Side-chain changes in a minibinder against a bacterial RES domain protein

The target, a bacterial RES domain-containing protein: MVVYRIARSKFAKDLSGEGARLAGGRWNHKGTPVIYAAESRSLAALEALVHMSQAEFLIKRKVVTIEIPKSIIPKTIKTSDLPKAWRRYPPFFKLADIGTEWALEKKDLLLRVPSAVIPEEFNILINPLHPDIKLVKISRIEDFVYDNRLQNSMK

The starting design, a 91-residue minibinder: HKMTKKEFLKRADELGKSLEKIAKKRKMKKQLKKVKKAMKKIKKLAKKKSIDPEKNGSYLLDILEKSQNPDFDLEDGVDLLEAVLERIENE

Structure prediction before any mutation:
Amino acid sequence: MVVYRIARSKFAKDLSGEGARLAGGRWNHKGTPVIYAAESRSLAALEALVHMSQAEFLIKRKVVTIEIPKSIIPKTIKTSDLPKAWRRYPPFFKLADIGTEWALEKKDLLLRVPSAVIPEEFNILINPLHPDIKLVKISRIEDFVYDNRLQNSMK
Amino acid sequence: HKMTKKEFLKRADELGKSLEKIAKKRKMKKQLKKVKKAMKKIKKLAKKKSIDPEKNGSYLLDILEKSQNPDFDLEDGVDLLEAVLERIENE
């Protein structure tokens, strides 16, 4: 399976999940490391974009291609198992409970979650605490630049 | 009303004071040095060369707004400030 991250250049090689551990996210509480990736480059770019402010467009980014053995089957979260307004911002605390529990149990390397941005599409969460993290490989790191029209429209 | 050069320098000073206060409170000496160095260069370049005070000022205001959040990551703020400096250097 191949998944993608848009990462700041200085963190492009990082598989520790430290950024999510420090900040928390929709699917993890602060203190729990998680690697957030998307099933496509376009979804990864859009997921990053929805949180970007004006100055953040100045930060150099990479698209990181991550390869995971096809034998690794993700645990999938169904939207039918989520609260009705689960896409809201700020996220329901329960979503972070689900992801934090998954990460700390260390049963599944991968958690496949619906995207709050494009709900018919999926993000792949990677558990840096799982023993099989050693099977997760970065195969490619390439420069990534958002189209200037995206920054200009935020005026 | 477009931002003037004088207003840009005022915003830069406000941002520098905010980031330095945060760095001192959190005892982040490395980040404090980086903030001081970057702010000194930004102010010097703004006086020496023609810059776009409106666009560069909007970046400074964005960082300043972020710095008001209790969860503000000062290392991220320093990275953003240095990115603004790099933009001004190449403008």

The site centred on the target's stretch from Ser53 to Lys60, where helical Gln54, Ala55, Glu56 and Leu58 lay between loop residues Ser53 and Ile59. Around it were the target's Gln151 and its positively charged Arg8, Lys10, Lys30 and Lys60. The binder met this surface mainly with helices 3 and 4.

All structures and outcomes here were computed by a structure prediction model, not measured. Each step began from the best design so far, called the working design. Changes were always in the binder, and target residues are identified as such.

Step 1. The change p.Leu80Ala shortened a helix 4 side chain that rested against the target's Ala55, Glu56 and Ile59. It left the binder a much weaker one in the prediction, and was dropped. Ala80 reached only target Ala55, while Lys66 lost its salt bridge to target Glu56 and Asp79 gained one to target Arg8. In this setting, leucine's bulk seemed to help hold the two surfaces in register.

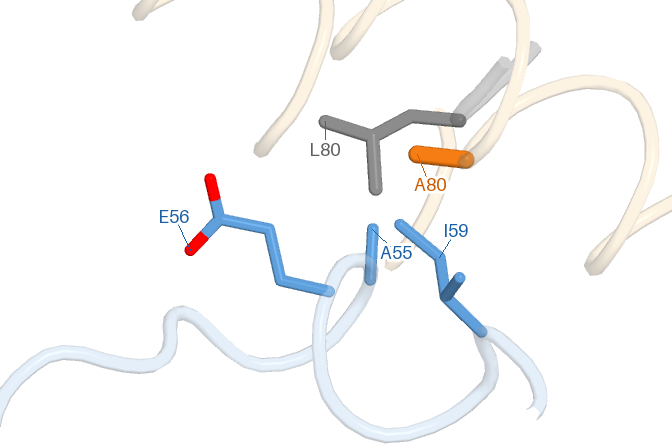
The change p.Leu80Ala beside target Ala55, Glu56 and Ile59, with the old side chain gray, the new one orange and target residues blue, as in every close-up. Each close-up shows one of several predicted models, with close polar atoms joined by dashes; the text goes by what most predictions agree on, which may be fewer bonds.

Step 2. Binding was evaluated for p.Glu75Asp, at a helix 4 position with no lasting target contact. The change was predicted neither to help nor to hurt, and was not kept. Asp75 also found no partner, which probably explained the indifference, although Asp71 lost its salt bridge to target Lys30.

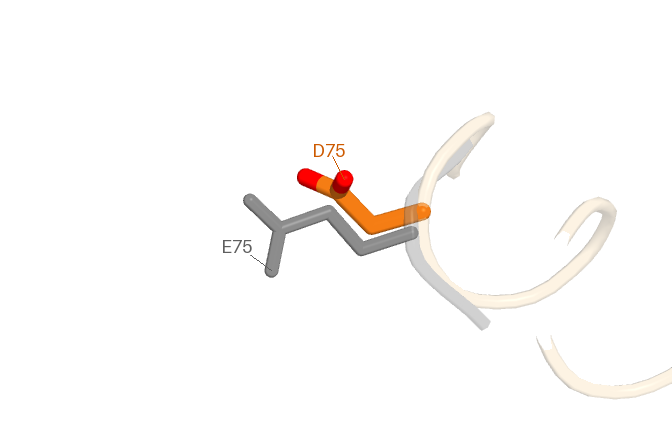
The change p.Glu75Asp, with no target residue near enough to draw.

Step 3. Next came p.Met28Ala/p.Lys55Glu/p.Asp76Leu. Loop residue Met28 had no steady target contact, Lys55 in helix 3 grazed the target's Gln151 and Asn152, and Asp76 in helix 4 formed a salt bridge with target Arg8. The binder bearing these changes was predicted to stick better, and became the working design. Glu55 paired with target Lys155, Leu76 lay against target Arg8 and Ile59, and Ala28 stayed out of contact. Arginine's chain offers a nonpolar surface as well as a charged tip, so leucine could suit it, but no single change could take the credit.

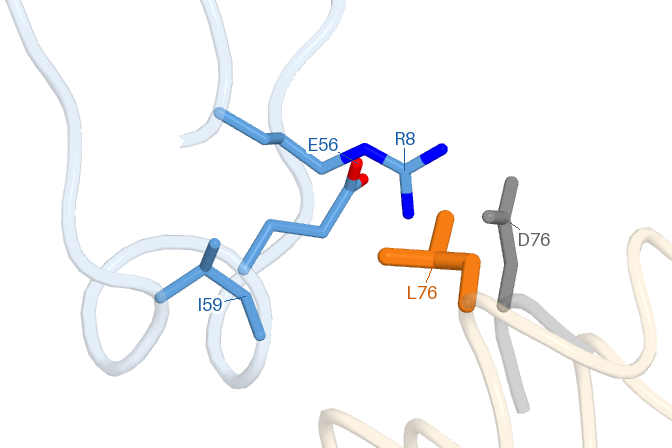
The change p.Asp76Leu with target Arg8, Glu56 and Ile59.

Step 4. The change p.Glu75Asp was tried again, now that Glu75 formed a salt bridge with target Lys10. Introduced into this binder, it improved predicted binding and was carried forward. Asp75 bridged to both Arg8 and Lys10 of the target, although Glu55 lost its link to target Lys155. The shorter acid apparently placed its charge well for both partners, an opportunity that the design in step 2 had not offered.

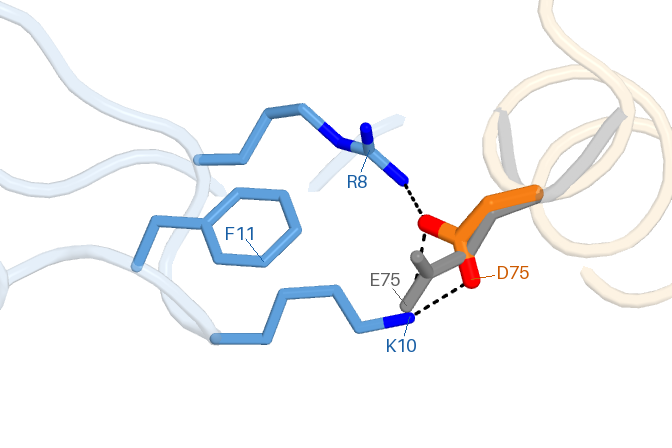
The change p.Glu75Asp with target Arg8, Lys10 and Phe11.

Step 5. In p.Lys66Arg/p.Leu80Phe/p.Glu86Ala, the replaced residues were Lys66 of helix 3, paired with target Glu56; Leu80, against the target's Ala55, Glu56 and Ile59; and Glu86 of helix 4, by now only brushing target Lys60. With these changes the modelled complex was far weaker, and they were discarded. The binder could not be placed reliably, so there were no new contacts to read. A rigid phenyl ring may have crowded the space at position 80, but the other changes could also have contributed.

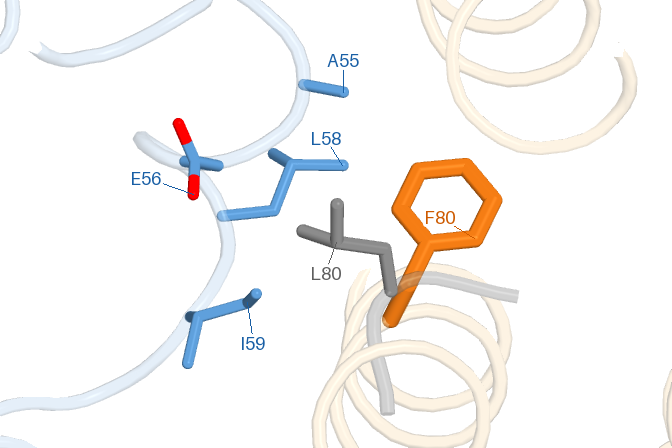
The change p.Leu80Phe with target Ala55, Glu56, Leu58 and Ile59.

Step 6. The binder was altered by p.Asp62Glu/p.Ile63Val/p.Asp79Ala. In helix 3, Asp62 hydrogen-bonded to target Ser53 and the backbone of target Gln54 and Ala55, while Ile63 skimmed that alanine. In helix 4, Asp79 bridged to target Arg8 and Lys10. The predicted grip was greatly loosened, and the working design stood. Glu62 kept the hydrogen bonds but brought its charge close to target Glu56, Val63 still made only slight contact, and Ala79 could form neither salt bridge. Repulsion and lost charge pairing were both plausible causes.

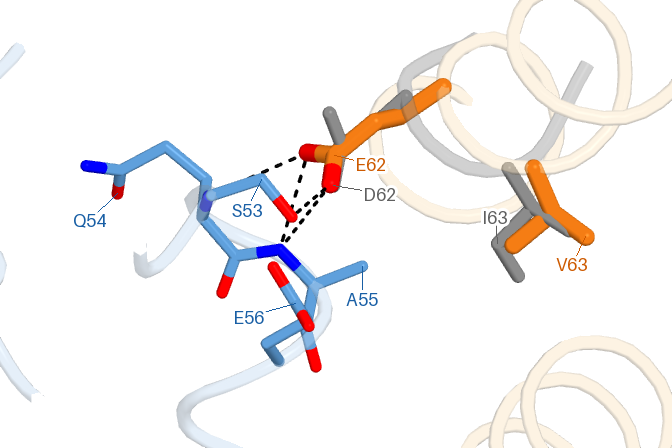
The changes p.Asp62Glu/p.Ile63Val with target Ser53, Gln54, Ala55 and Glu56.

Step 7. The set p.Ser58Ala/p.Ile63Arg/p.Asp71Glu replaced Ser58 in helix 3, hydrogen-bonded to target Gln54; Ile63, lightly touching target Ala55; and loop residue Asp71, paired with target Lys30. It left a far weaker predicted binder and was set aside. No dependable binding arrangement emerged. Alanine lacks serine's hydroxyl, and a long, charged arginine may have fitted poorly beside the target's small, nonpolar Ala55, but the effects could not be separated.

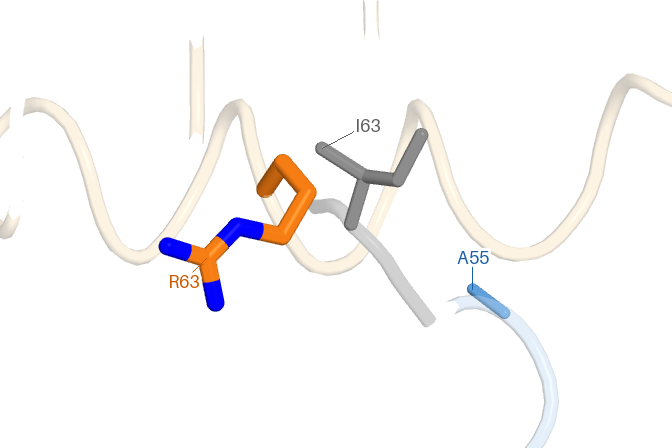
The change p.Ile63Arg with target Ala55.

Step 8. Binding was evaluated for p.Arg87Lys, where the helix 4 arginine just reached target Leu58. The prediction showed neither real help nor harm, so arginine stayed. Lys87 made the same glancing contact, and Leu76 slipped away from target Ile59. One long, positive side chain seemed about as good as another at this edge.

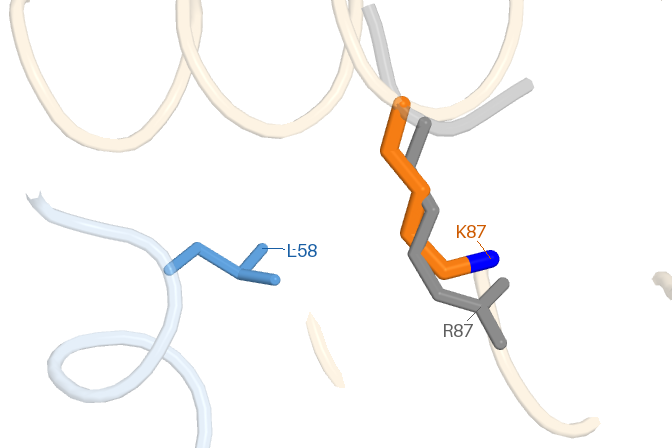
The change p.Arg87Lys with target Leu58.

Step 9. The set p.Asp71Glu/p.Leu80Phe/p.Val84Ser involved Asp71, the partner of target Lys30; Leu80, on the target's Ala55, Glu56 and Ile59; and Val84 of helix 4, grazing target Leu58. The binder bearing it was predicted to stick far worse than the working design, and was not kept. Its position on the target was uncertain. Phe80 and Glu71 had each now appeared in two such variants, which cast suspicion on both without isolating either.

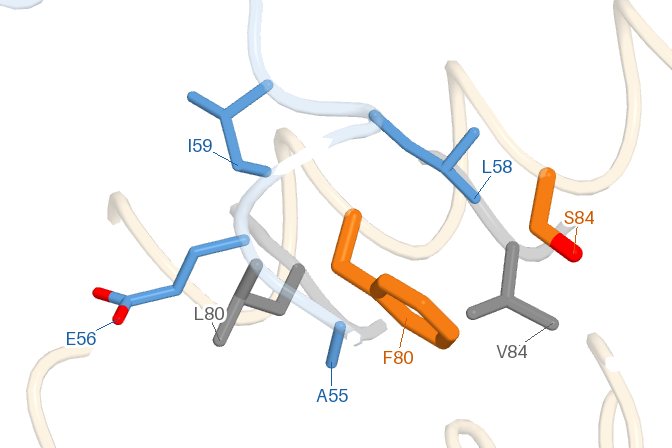
The changes p.Leu80Phe/p.Val84Ser with target Ala55, Glu56, Leu58 and Ile59.

Step 10. With p.Ser58Leu/p.Tyr59Phe/p.Leu80Glu, the changes fell on Ser58, bonded to target Gln54; Leu80, in its usual seat; and Tyr59 of helix 3, which lay across the target's Gln54, Ala55 and Leu58 and hydrogen-bonded to its Gln151. Introduced together, they impaired predicted binding and were dropped. Leu58 of the binder made no steady contact, and Phe59 lost target Gln151 and Ala55. Glu80 kept leucine's contacts and bonded to the backbone of target Glu56, but sat near that residue's negative charge. The new bond probably could not offset the repulsion and the two lost hydrogen bonds.

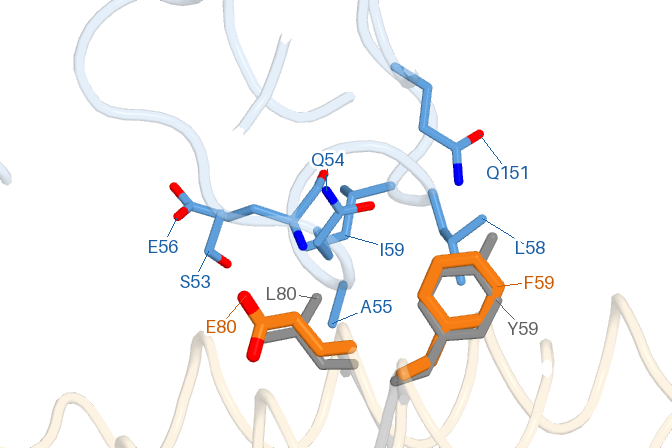
The changes p.Tyr59Phe/p.Leu80Glu with target Ser53, Gln54, Ala55, Glu56, Leu58, Ile59 and Gln151.

Step 11. The single change p.Asp62Tyr replaced the acid bonded to target Ser53 and to the backbone of target Gln54 and Ala55. When it was introduced, the computed complex was far weaker, so aspartate remained. Tyr62 still bonded to target Ser53 but lost both backbone bonds. Ser58 also lost target Gln54, and Lys66 lost target Glu56. Backbone NH groups at the start of a helix welcome a compact carboxylate, and a bulky ring probably could not fill that role.

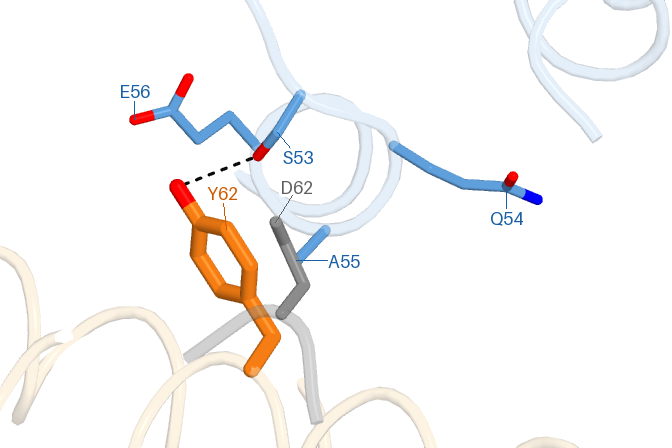
The change p.Asp62Tyr with target Ser53, Gln54, Ala55 and Glu56.

Step 12. The binder was altered by p.Tyr59Phe/p.Asp62Lys/p.Leu76Asp, affecting Tyr59's bond to target Gln151, Asp62's bonds along target Ser53 to Ala55, and Leu76's contact with target Arg8 and Ile59. Its modelled grip was greatly loosened, and the changes were discarded. The model settled on no trustworthy placement. Lysine cannot accept hydrogen bonds as aspartate does, which made position 62 a likely contributor, though the other two changes also removed interacting groups.

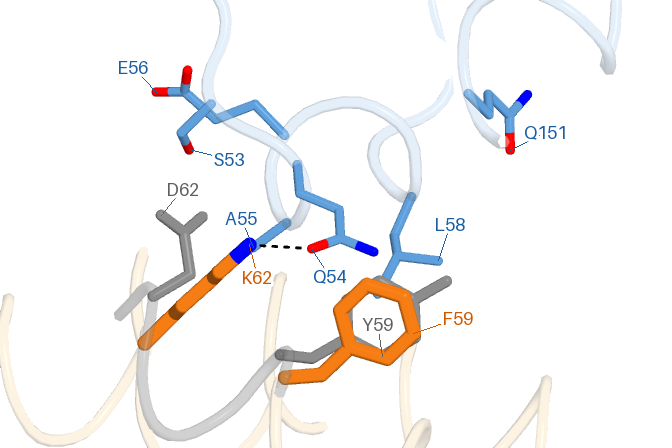
The changes p.Tyr59Phe/p.Asp62Lys with target Ser53, Gln54, Ala55, Glu56, Leu58 and Gln151.

Step 13. The set p.Val35Ile/p.Tyr59Phe/p.Asp62Lys changed the same two hydrogen-bonding residues of helix 3, along with Val35 of helix 2, which had no steady target contact. It left the binder far weaker by prediction and was not adopted. Ile35 stayed clear of the target. Phe59 and Lys62 both lay against target Gln54 and Ala55, but neither made a hydrogen bond, and Ser58 lost its own. Packing alone appeared insufficient here, even with Leu76 retained.

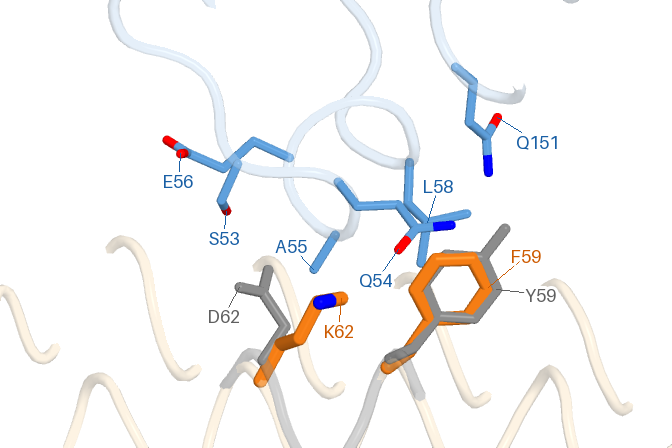
The changes p.Tyr59Phe/p.Asp62Lys with target Ser53, Gln54, Ala55, Glu56, Leu58 and Gln151.

Step 14. Binding was evaluated for p.Glu54Thr/p.Asp73Asn/p.Leu80Ala. Glu54 in helix 3 had no lasting target contact, loop residue Asp73 brushed target Arg8, and Leu80 rested on the target's Ala55, Glu56 and Ile59. The set helped predicted binding and became the working design. Thr54 and Asn73 made no steady contacts, yet Ala80 reached all three of leucine's partners, unlike in step 1. Asp62, Ile63 and Leu76 gained packing on the target's Gln54, Ala55 and Glu56, respectively, while Ser58 lost its hydrogen bond and Leu76 left target Ile59. The helices may have settled closer around the small alanine, helped by the earlier or accompanying changes, but the contacts did not reveal which mattered.

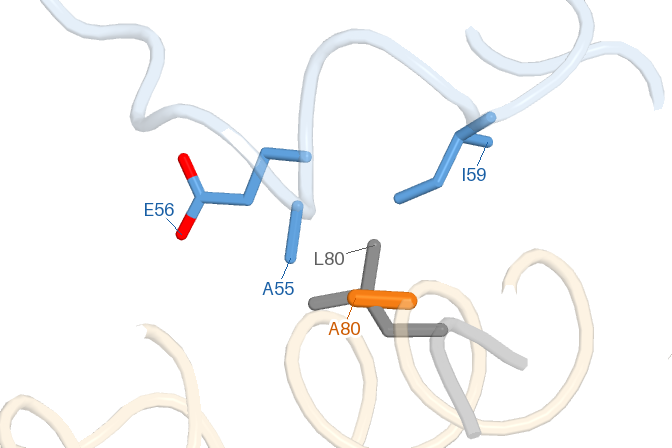
The change p.Leu80Ala with target Ala55, Glu56 and Ile59.

Step 15. The change p.Ala83Leu enlarged a helix 4 residue nestled against the target's Leu58 and Ile59. The binder bearing it was predicted to stick far worse, so alanine stayed. Leu83 touched the same pair, and some contacts returned, including Ser58's hydrogen bond. However, Asp79 and Ala80 both lost target Ile59, and Ala80 also lost target Glu56. The extra bulk probably propped this part of helix 4 away from the target.

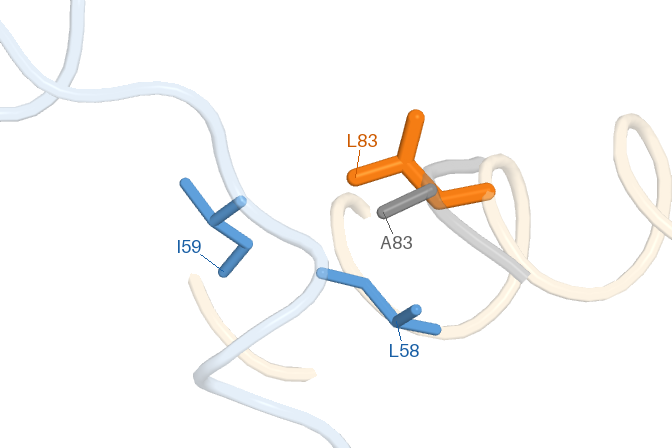
The change p.Ala83Leu with target Leu58 and Ile59.

Step 16. The set p.Asp62Phe/p.Asp79Ile/p.Ala83Val replaced Asp62, bonded to target Ser53 and the backbone of target Ala55; Asp79, paired with target Arg8 and Lys10; and Ala83, against target Leu58 and Ile59. Introduced into this binder, it severely impaired predicted binding and was dropped. No reliable complex was modelled. Losing two well-partnered carboxylates and adding bulk at position 83 could each have contributed, in line with steps 6, 11 and 15.

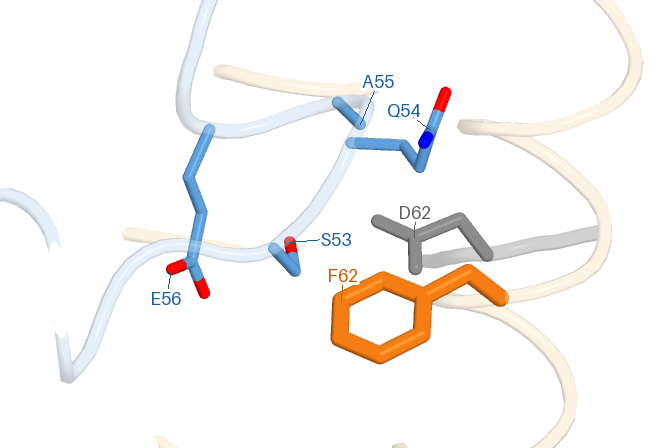
The change p.Asp62Phe, laid onto the earlier design's pose, with target Ser53, Gln54, Ala55 and Glu56.

The best design was the one from step 14, carrying p.Met28Ala/p.Glu54Thr/p.Lys55Glu/p.Asp73Asn/p.Glu75Asp/p.Asp76Leu/p.Leu80Ala. It was predicted to bind far better than the start, and its interface was modelled with confidence.

Its sequence: HKMTKKEFLKRADELGKSLEKIAKKRKAKKQLKKVKKAMKKIKKLAKKKSIDPTENGSYLLDILEKSQNPDFNLDLGVDALEAVLERIENE

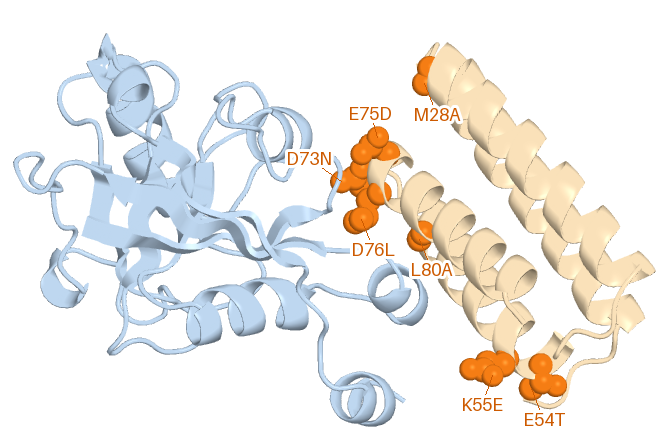
The whole final complex, with the target pale blue, the binder pale orange and side chains that differ from the start as orange spheres.

On helix 3, the predictions favored a short acid, Asp62, to bond with target Ser53 and the neighbouring backbone. Every variant replacing it fared far worse, although only tyrosine was tested alone. Tyr59 offered a ring for the target's Gln54, Ala55 and Leu58 and a hydroxyl for its Gln151. Nonpolar Ile63 covered target Ala55, and positive Lys66 met target Glu56.

On helix 4, they favored Asp75 and Asp79 facing the target's Arg8 and Lys10, with nonpolar Leu76 alongside. Asp71 in the nearby loop and Glu86 added salt bridges to target Lys30 and Lys60, while position 87 accepted arginine or lysine. Position 83 was best left small, and position 80 suited leucine or alanine depending on the rest of the design.

The predictions argued most directly against a bulky ring at position 62 and added bulk at 83. With less certainty, because the changes came in groups, they also disfavored phenylalanine at 59 or 80, loss of the acid at 79, and new negative charge close to target Glu56.